# Designing a minibinder against precorrin-2 dehydrogenase

The target is precorrin-2 dehydrogenase from Tissierellia bacterium.

Target sequence: MRYPMMVDLSEKIVKIMGGGEVARRKGLALRKYCNHLYVIAPEINRDLEFANCIYSEVKEEHLNDADFVIICTNNESINERLAAACKERNIWYLLASDEKNSEIIFPGVLDLGELQFCVTTNGAYPALARQIKEDALIKYMKYDMEYLKELKTFRKIVIDNNLDKQLLYDVLDLNVEELKEYIGRYK

Starting binder: MTMQERRVYLAKAQLEFLEGKGNLSDSEKKVIEALKKYIAGELSNDEFLDASKDNPSSYLIVSFILSD

The predicted pose of the binder on its target:
């Protein structure tokens, strides 16, 4: 069973084997998290041009130096060989055609900047995971980057001045303008 | 609701939040304009993705389009 964890991909070498619609969606999803994204395929969707594109048939040598491989070619025989090679070489892989046998999967992600939600039912009920993600957006979208910046400031004030830690909870009902005003009383 | 109707509902919620928020960033102002067009049906999902791919404020709706 896969353990849910947050992974820093910023300095990892991530390679997408494939250039179609699945590759496009995976590549766009990783764009802001991965600094070393490669896409290998004979034809590559133009939306992936921000990545390091190698216009070639996928070969096992393309797995060299990869930390994480996303396998989504249109040829299942090639996909199965790439997955077997990744497993033999101890390279983490996502097999898009068969996520049940993937070492890594992408959960449903809602990223508010500092606050991140990850939701998966491990394929049991994708509609439930999507519904929970929708509900989280509606309920928590106020806790964006700006709000969390103010919360960090307030938390430091509470700690540095030994204030009542219940205050850390009391402020969470405020909107960002009310929060800034409230914090200003302690500066 | 259809999946597109769900996305439009979320886009309306985000637009309402942003329009009620003070001191909007340049990226937030840009995403407001894209959200209005998306809600009005003037942008397809692909057109919204293209308009939004480098805008961190648009990532909320983009994440749904990409996962659907």
């Amino acid at each position: 069973m896969r353990y849910p964890m947050m992974v820093d991909l910023s300095e990892k070498i991530v390679k997408i084997m494939g250039g179609g619609e699945v590759a496009r969606r995976k590549g766009l999803a990783l764009r802001k998290y991965c600094n070393h994204l490669y896409v290998i395929a004979p034809e590559i969707n133009r939306d992936l041009e921000f990545a390091n594109c190698i216009y070639s048939e996928v070969k096992e040598e393309h797995l060299n130096d990869a930390d994480f491989v996303i396998i989504c070619t249109n040829n299942e025989s090639i996909n199965e060989r790439l997955a077997a090679a990744c497993k033999e070489r101890n390279i983490w892989y996502l097999l898009a055609s068969d996520e049940k046998n993937s070492e890594i999967i992408f959960p449903g992600v809602l990223d508010l900047g500092e606050l991140q939600f990850c939701v998966t039912t491990n394929g049991a009920y994708p509609a439930l995971a999507r519904q929970i993600k929708e509900d989280a957006l509606i309920k928590y979208m106020k806790y964006d980057m700006e709000y969390l910046k103010e919360l960090k400031t307030f938390r430091k004030i509470v700690i540095d001045n030994n204030l009542d830690k219940q205050l850390l909870y009391d402020v969470l009902d405020l909107n960002v303008e009310e929060l800034k005003e409230y914090i200003g009383r302690y500066k | 609701m259809t999946m597109q109707e769900r996305r439009v509902y979320l886009a309306k919620a985000q637009l309402e939040f942003l329009e009620g928020k003070g001191n909007l960033s340049d990226s937030e102002k840009k995403v407001i304009e894209a959200l209005k067009k998306y809600i009005a049906g003037e942008l397809s999902n692909d057109e919204f993705l293209d308009a939004s791919k480098d805008n961190p404020s648009s990532y909320l709706i983009v994440s749904f389009i990409l996962s659907d």

All structures here are predicted, and every binding outcome is computed from them rather than measured.

## Binder helices 1 and 3 and a nearby loop

Would the R6Y candidate bind the target better or worse than the starting design, our first incumbent?

Result: Far worse, by prediction. In helix 1, binder R6 forms a salt bridge with target E134 and a hydrogen bond with target Q131, despite lying near the target's positive R130. Tyrosine cannot supply that salt bridge, and the candidate has no reliable placement on the target.

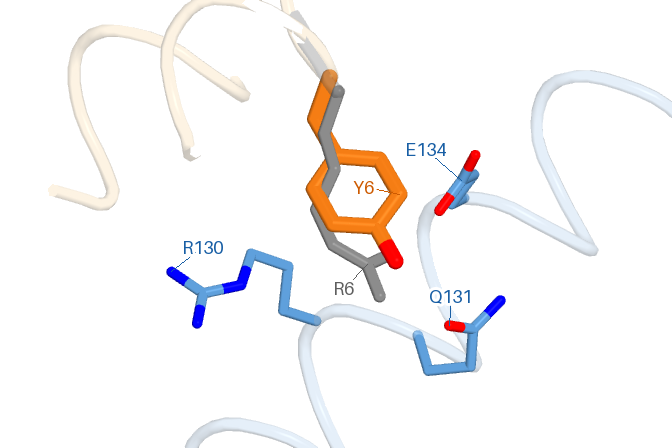
R6Y beside target R130, Q131 and E134, with the old side chain gray, the new one orange and target residues blue. Throughout, dashed lines are the polar contacts of just the one model drawn; the text counts only contacts that most of the models share.

Does L43Y affect how the binder binds the target?

Result: It doesn't appear to; predicted binding is about the same. Neither leucine nor tyrosine at this loop position makes lasting contact with the target. The incumbent keeps L43.

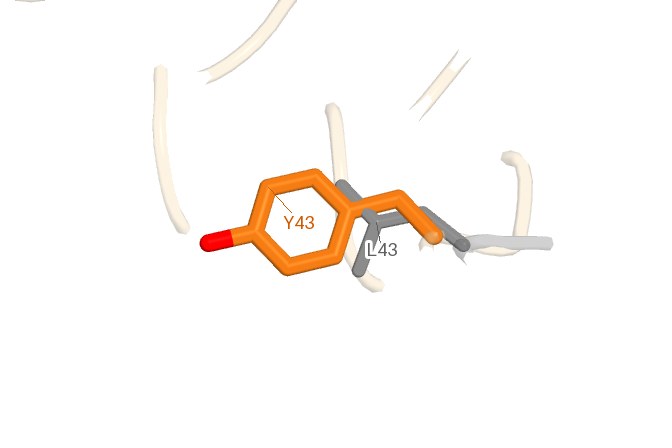
L43Y, with no target residue close enough to draw.

Is R6S tolerated without loss of affinity?

Result: No, predicted affinity drops. Serine hydrogen-bonds to target E134, but the salt bridge and the bond to target Q131 are gone, and contacts elsewhere rearrange. A short, neutral side chain seems only a partial substitute for arginine's reach and charge.

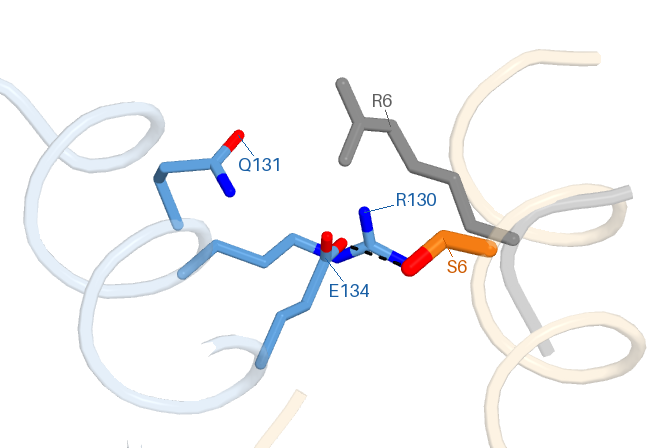
R6S with target R130, Q131 and E134.

Does D46A retain, exceed or fall short of the incumbent's binding?

Result: It falls far short in the prediction. Binder D46, in helix 3, forms a salt bridge with target R24, whereas alanine merely grazes target D47. The bridge from binder D54 to target R31 also disappears, suggesting that D46 helps hold this side of the interface in place.

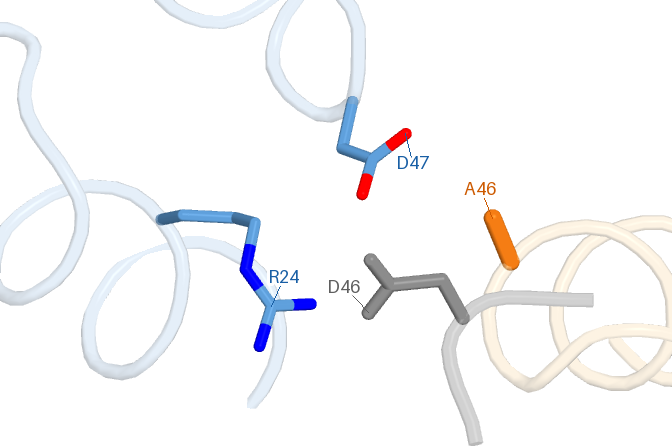
D46A with target R24 and D47.

## The nonpolar side chains of binder helices 4 and 1

Would L66M bind better or worse than the incumbent?

Result: Worse, as modelled. Binder L66, in helix 4, rests against target R25, L28 and A29, and its backbone hydrogen-bonds to that arginine. Methionine holds none of these contacts consistently. Both residues are hydrophobic, so leucine's branched shape may be what suits this patch.

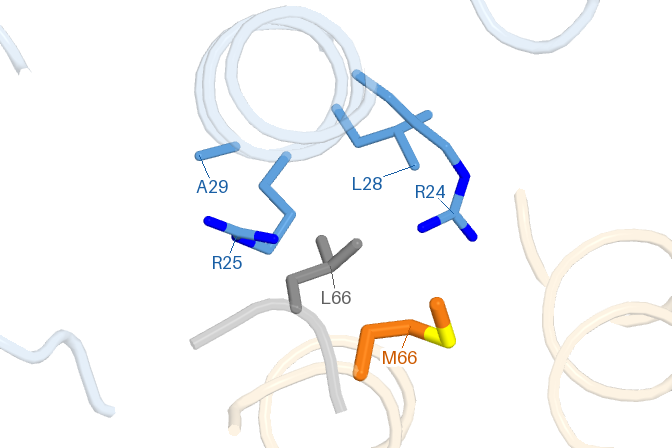
L66M with target R24, R25, L28 and A29.

Does F64L change how the binder binds?

Result: It seems to: predicted binding weakens greatly. The ring of binder F64, in helix 4, lies against target R130, K133, E134 and L137, while leucine reaches only the last of these. Long charged side chains have nonpolar stems, which a broad ring probably covers better.

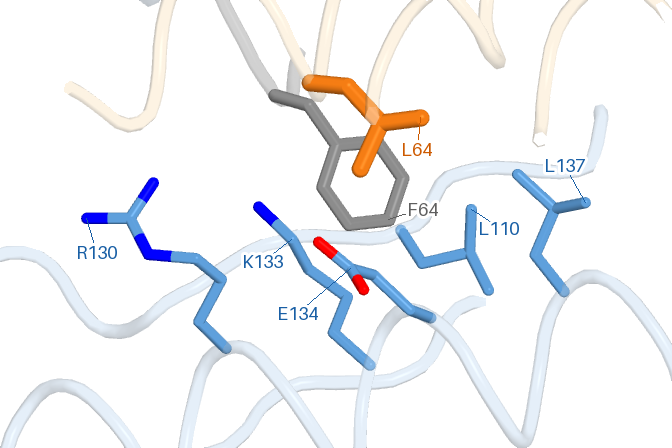
F64L with target L110, R130, K133, E134 and L137.

Can the binder take F17Y without losing affinity?

Result: No, computed affinity falls. Either ring at this helix 1 position sits against target M141 and K142, and the candidate even gains a hydrogen bond from binder N23 to target E177. The contacts do not explain the loss, though the added hydroxyl may be costly to bury.

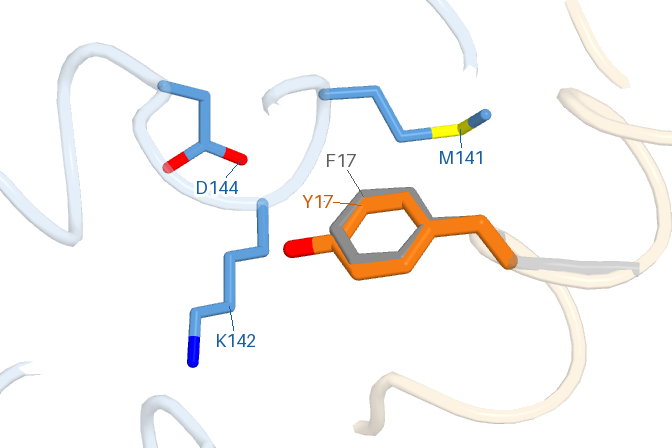
F17Y with target M141, K142 and D144.

Does I61K retain, exceed or fall short of the incumbent's binding?

Result: It is predicted to exceed it. Binder I61, in helix 4, has no persistent target contact. Lysine lays its carbon chain against target L112, L137 and M141 and forms a salt bridge with target D144, an apparent match for a nonpolar patch with an acidic rim.

The binder also shifts on the target. Binder K21 trades its bridge to target D144 for contact with target V176, while binder N23 and S57 gain hydrogen bonds to target E177 and D144, respectively. The I61K candidate becomes the incumbent.

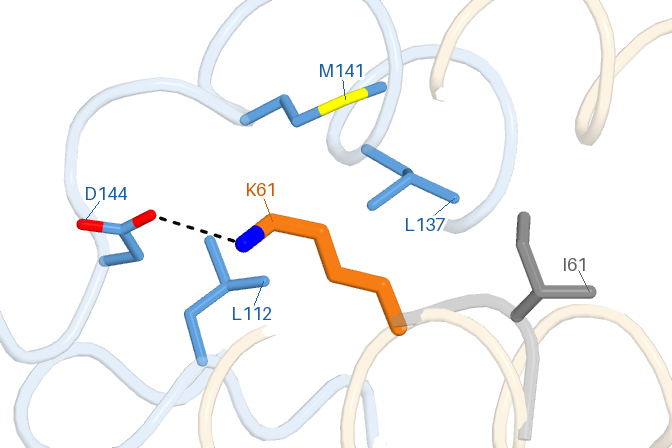
I61K with target L112, L137, M141 and D144, the old binder laid onto the new pose.

## Along binder helix 4 and the loop after helix 1

Would the S57A candidate bind the target better or worse than the incumbent?

Result: Neither; predicted binding is about the same. Binder S57, in helix 4, hydrogen-bonds to target D144 and touches both it and target M145. Alanine keeps only the packing against the aspartate, while binder K61 gains a hydrogen bond to the backbone of target M141. The hydroxyl appears dispensable, but the mutation is not kept.

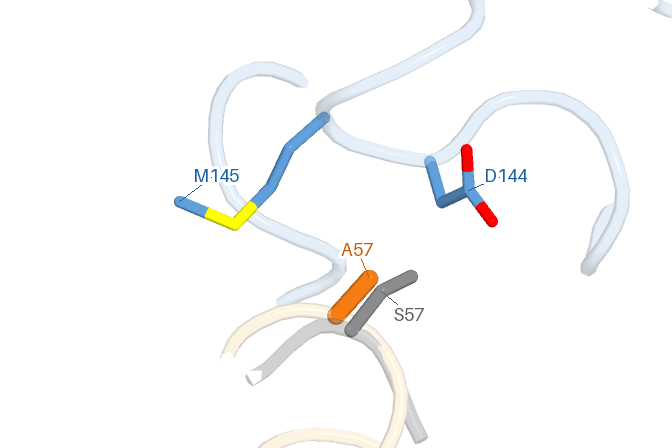
S57A with target D144 and M145.

Does L60Q affect binding?

Result: Not appreciably, in the prediction. Binder L60, in helix 4, leans on target L112, whereas glutamine hydrogen-bonds to the backbone of target G113. That bond may offset the lost packing and the reduced contacts of binder S57. The incumbent keeps L60.

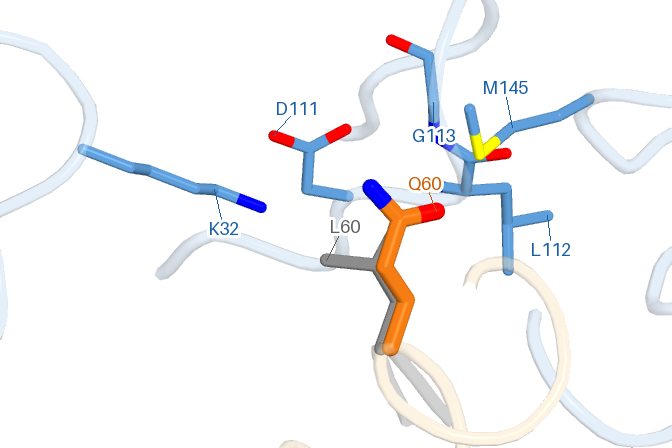
L60Q with target K32, D111, L112, G113 and M145.

Is I65Q tolerated without loss of affinity?

Result: No, expected affinity falls sharply. Binder I65, in helix 4, only brushes target R130 and L137, yet with glutamine the complex cannot be modelled with confidence. Such light contact does not explain the loss; isoleucine may instead support the binder's own fold.

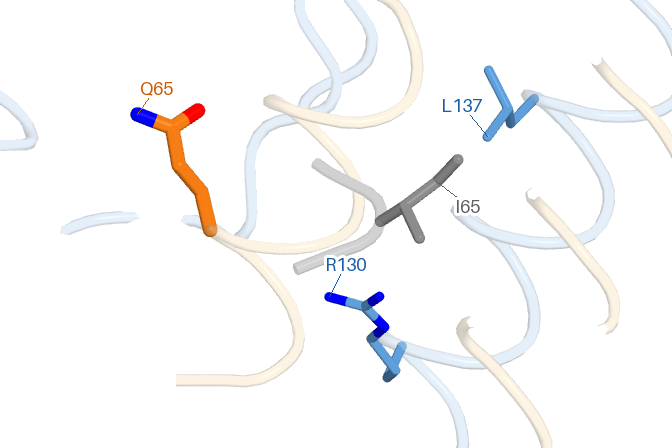
I65Q laid onto the earlier design's pose, with target R130 and L137.

Does N23Q match, exceed or fall short of the incumbent's binding?

Result: It roughly matches it, as computed. Binder N23, in a loop, touches and hydrogen-bonds to target E177. In the candidate, the backbones of binder Q23 and G22 bond to that glutamate instead, so the asparagine side chain seems inessential. The incumbent is unchanged.

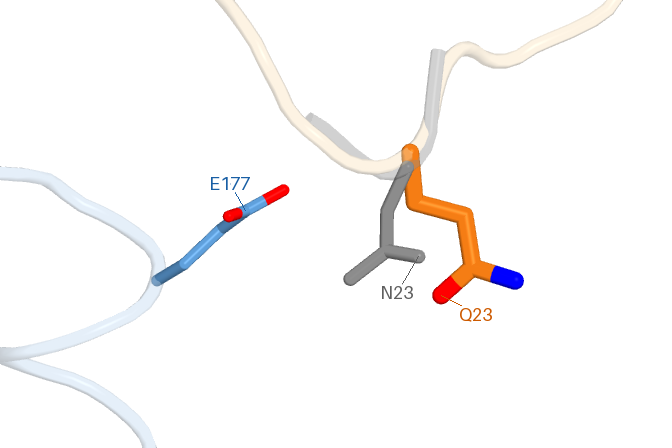
N23Q with target E177.

## The target surface from Q131 to E146

Would R6Y, now combined with I61K, bind better or worse than the incumbent?

Result: Far worse again, by prediction. In the shifted pose, binder R6 still hydrogen-bonds to target Q131 and pairs with target E134. Tyrosine again leaves the binder's placement uncertain, suggesting that the contacts of binder K61 cannot replace this anchor.

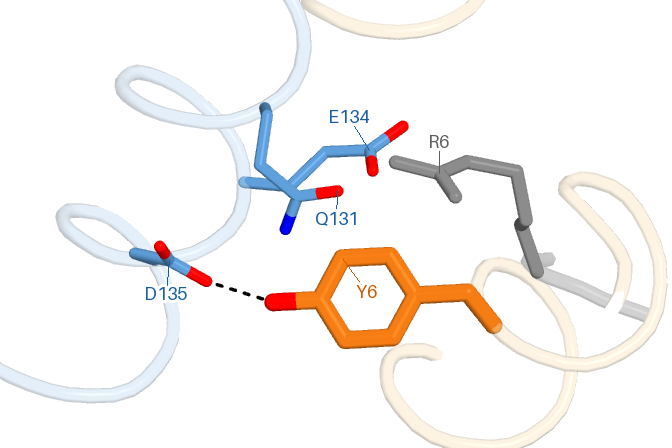
R6Y with target Q131, E134 and D135.

Does F17E alter how the binder binds?

Result: It seems to: modelled binding weakens severely. The ring of binder F17 covers target M141 and K142, and with glutamate no dependable arrangement of the complex emerges. Together with F17Y, this suggests that the site favors a wholly nonpolar side chain, despite the target's nearby lysine.

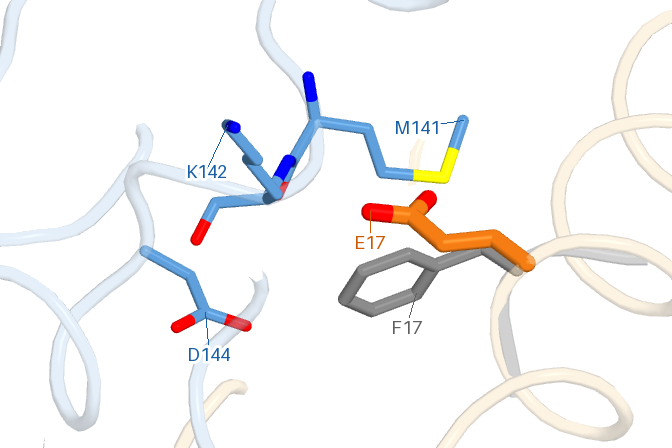
F17E laid onto the earlier design's pose, with target M141, K142 and D144.

Is S57D tolerated without loss of affinity?

Result: Yes, and predicted affinity even improves. Aspartate gives up serine's hydrogen bond to target D144, still rests against target D144 and M145, and gains hydrogen bonds to the backbone of target M145 and E146. Binder K61 also bonds to the backbone of target M141.

A carboxylate is a good acceptor for backbone NH groups, which probably outweighs repulsion from target D144 and E146. The extra bond from binder K61 is unlikely to suffice alone, since it also appears with S57A. The incumbent is now I61K/S57D.

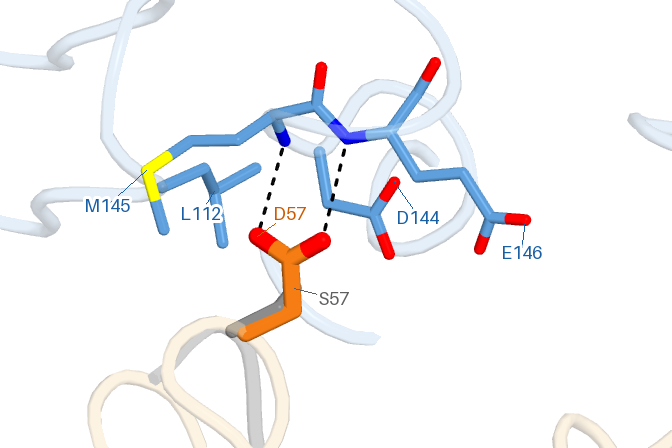
S57D with target L112, D144, M145 and E146.

## Binder helix 4 against the target's helix and strand

Does I65N retain, exceed or fall short of the incumbent's binding?

Result: It is predicted to fall far short. Binder I65 has only glancing contact with target R130 and L137, but asparagine, like glutamine, yields no trustworthy pose. Both polar replacements fit the idea that this position needs a hydrophobic residue to steady the binder.

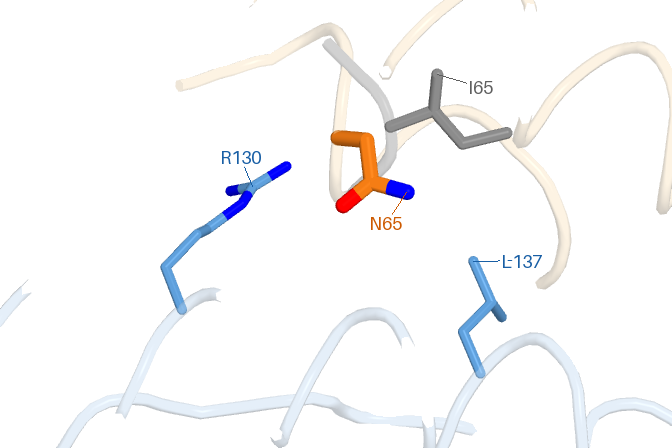
I65N laid onto the earlier design's pose, with target R130 and L137.

Would F64D bind better or worse than the incumbent?

Result: Far worse, as computed. Binder F64 now nestles among target L110, R130, K133, E134 and L137, and aspartate touches only the first. Binder K61 and S67 lose contacts too. As with leucine, losing the ring's breadth is the likely cause, perhaps compounded by placing a charge against nonpolar surface.

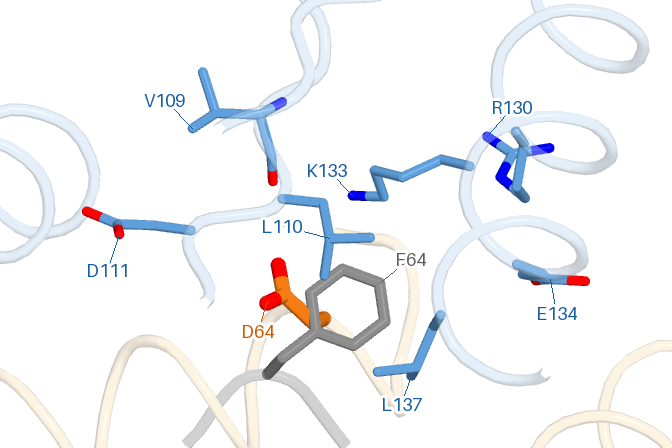
F64D with target V109, L110, D111, R130, K133, E134 and L137.

Does L60Y make a difference to binding?

Result: It seems to: predicted binding is much weaker. Tyrosine exchanges leucine's contact with target L112 for packing against target D111 and hydrogen bonds to the backbone of target V109 and D111. Meanwhile, binder L10 loses its packing with target I138, and binder D57 with target D144. Since glutamine is tolerated here, the trouble is probably bulk rather than polarity. The mutation is not kept.

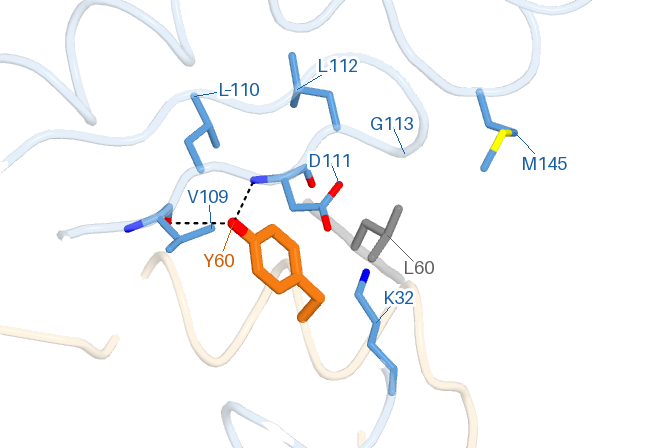
L60Y with target K32, V109 through G113, and M145.

## What the target wants from a binder

The best design is I61K/S57D, which has a confidently modelled interface and is predicted to bind far better than the start.

Final binder: MTMQERRVYLAKAQLEFLEGKGNLSDSEKKVIEALKKYIAGELSNDEFLDASKDNPDSYLKVSFILSD

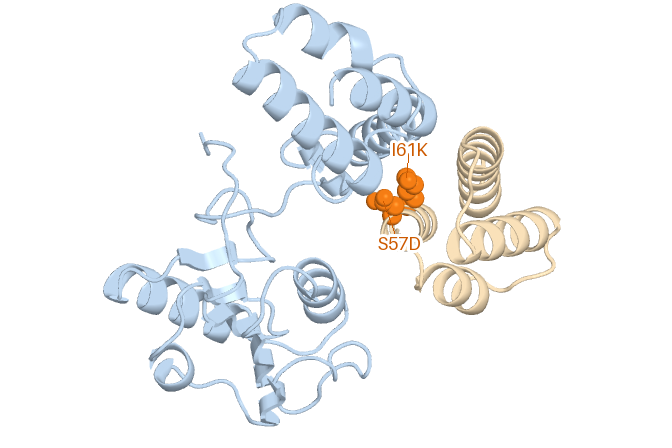
The whole final complex, with the target pale blue, the binder pale orange and the side chains of I61K/S57D as orange spheres.

The predictions favor a nonpolar center built on phenylalanines: binder F64 against target L110 and the helix from R130 to L137, and binder F17 against target M141 and K142. Binder Y9 and L10 add packing against target I138, although neither is tested by mutation.

Around that center, they favor well-placed charges: binder R6 reaching target Q131 and E134, binder K61 crossing nonpolar surface to target D144, and binder D57 meeting the backbone of target M145 and E146. Binder position 60 accepts leucine or glutamine, and position 65 is best left as isoleucine despite its slight contact. Binder D46 and L66 matter in the starting pose, but make no steady contact in the final one and are not retested there.

In the binder, the predictions argue against replacing R6, shrinking F64, adding polarity at positions 17 or 65, and placing a bulky ring at position 60. They also suggest judging a new hydrogen bond together with whatever packing it displaces.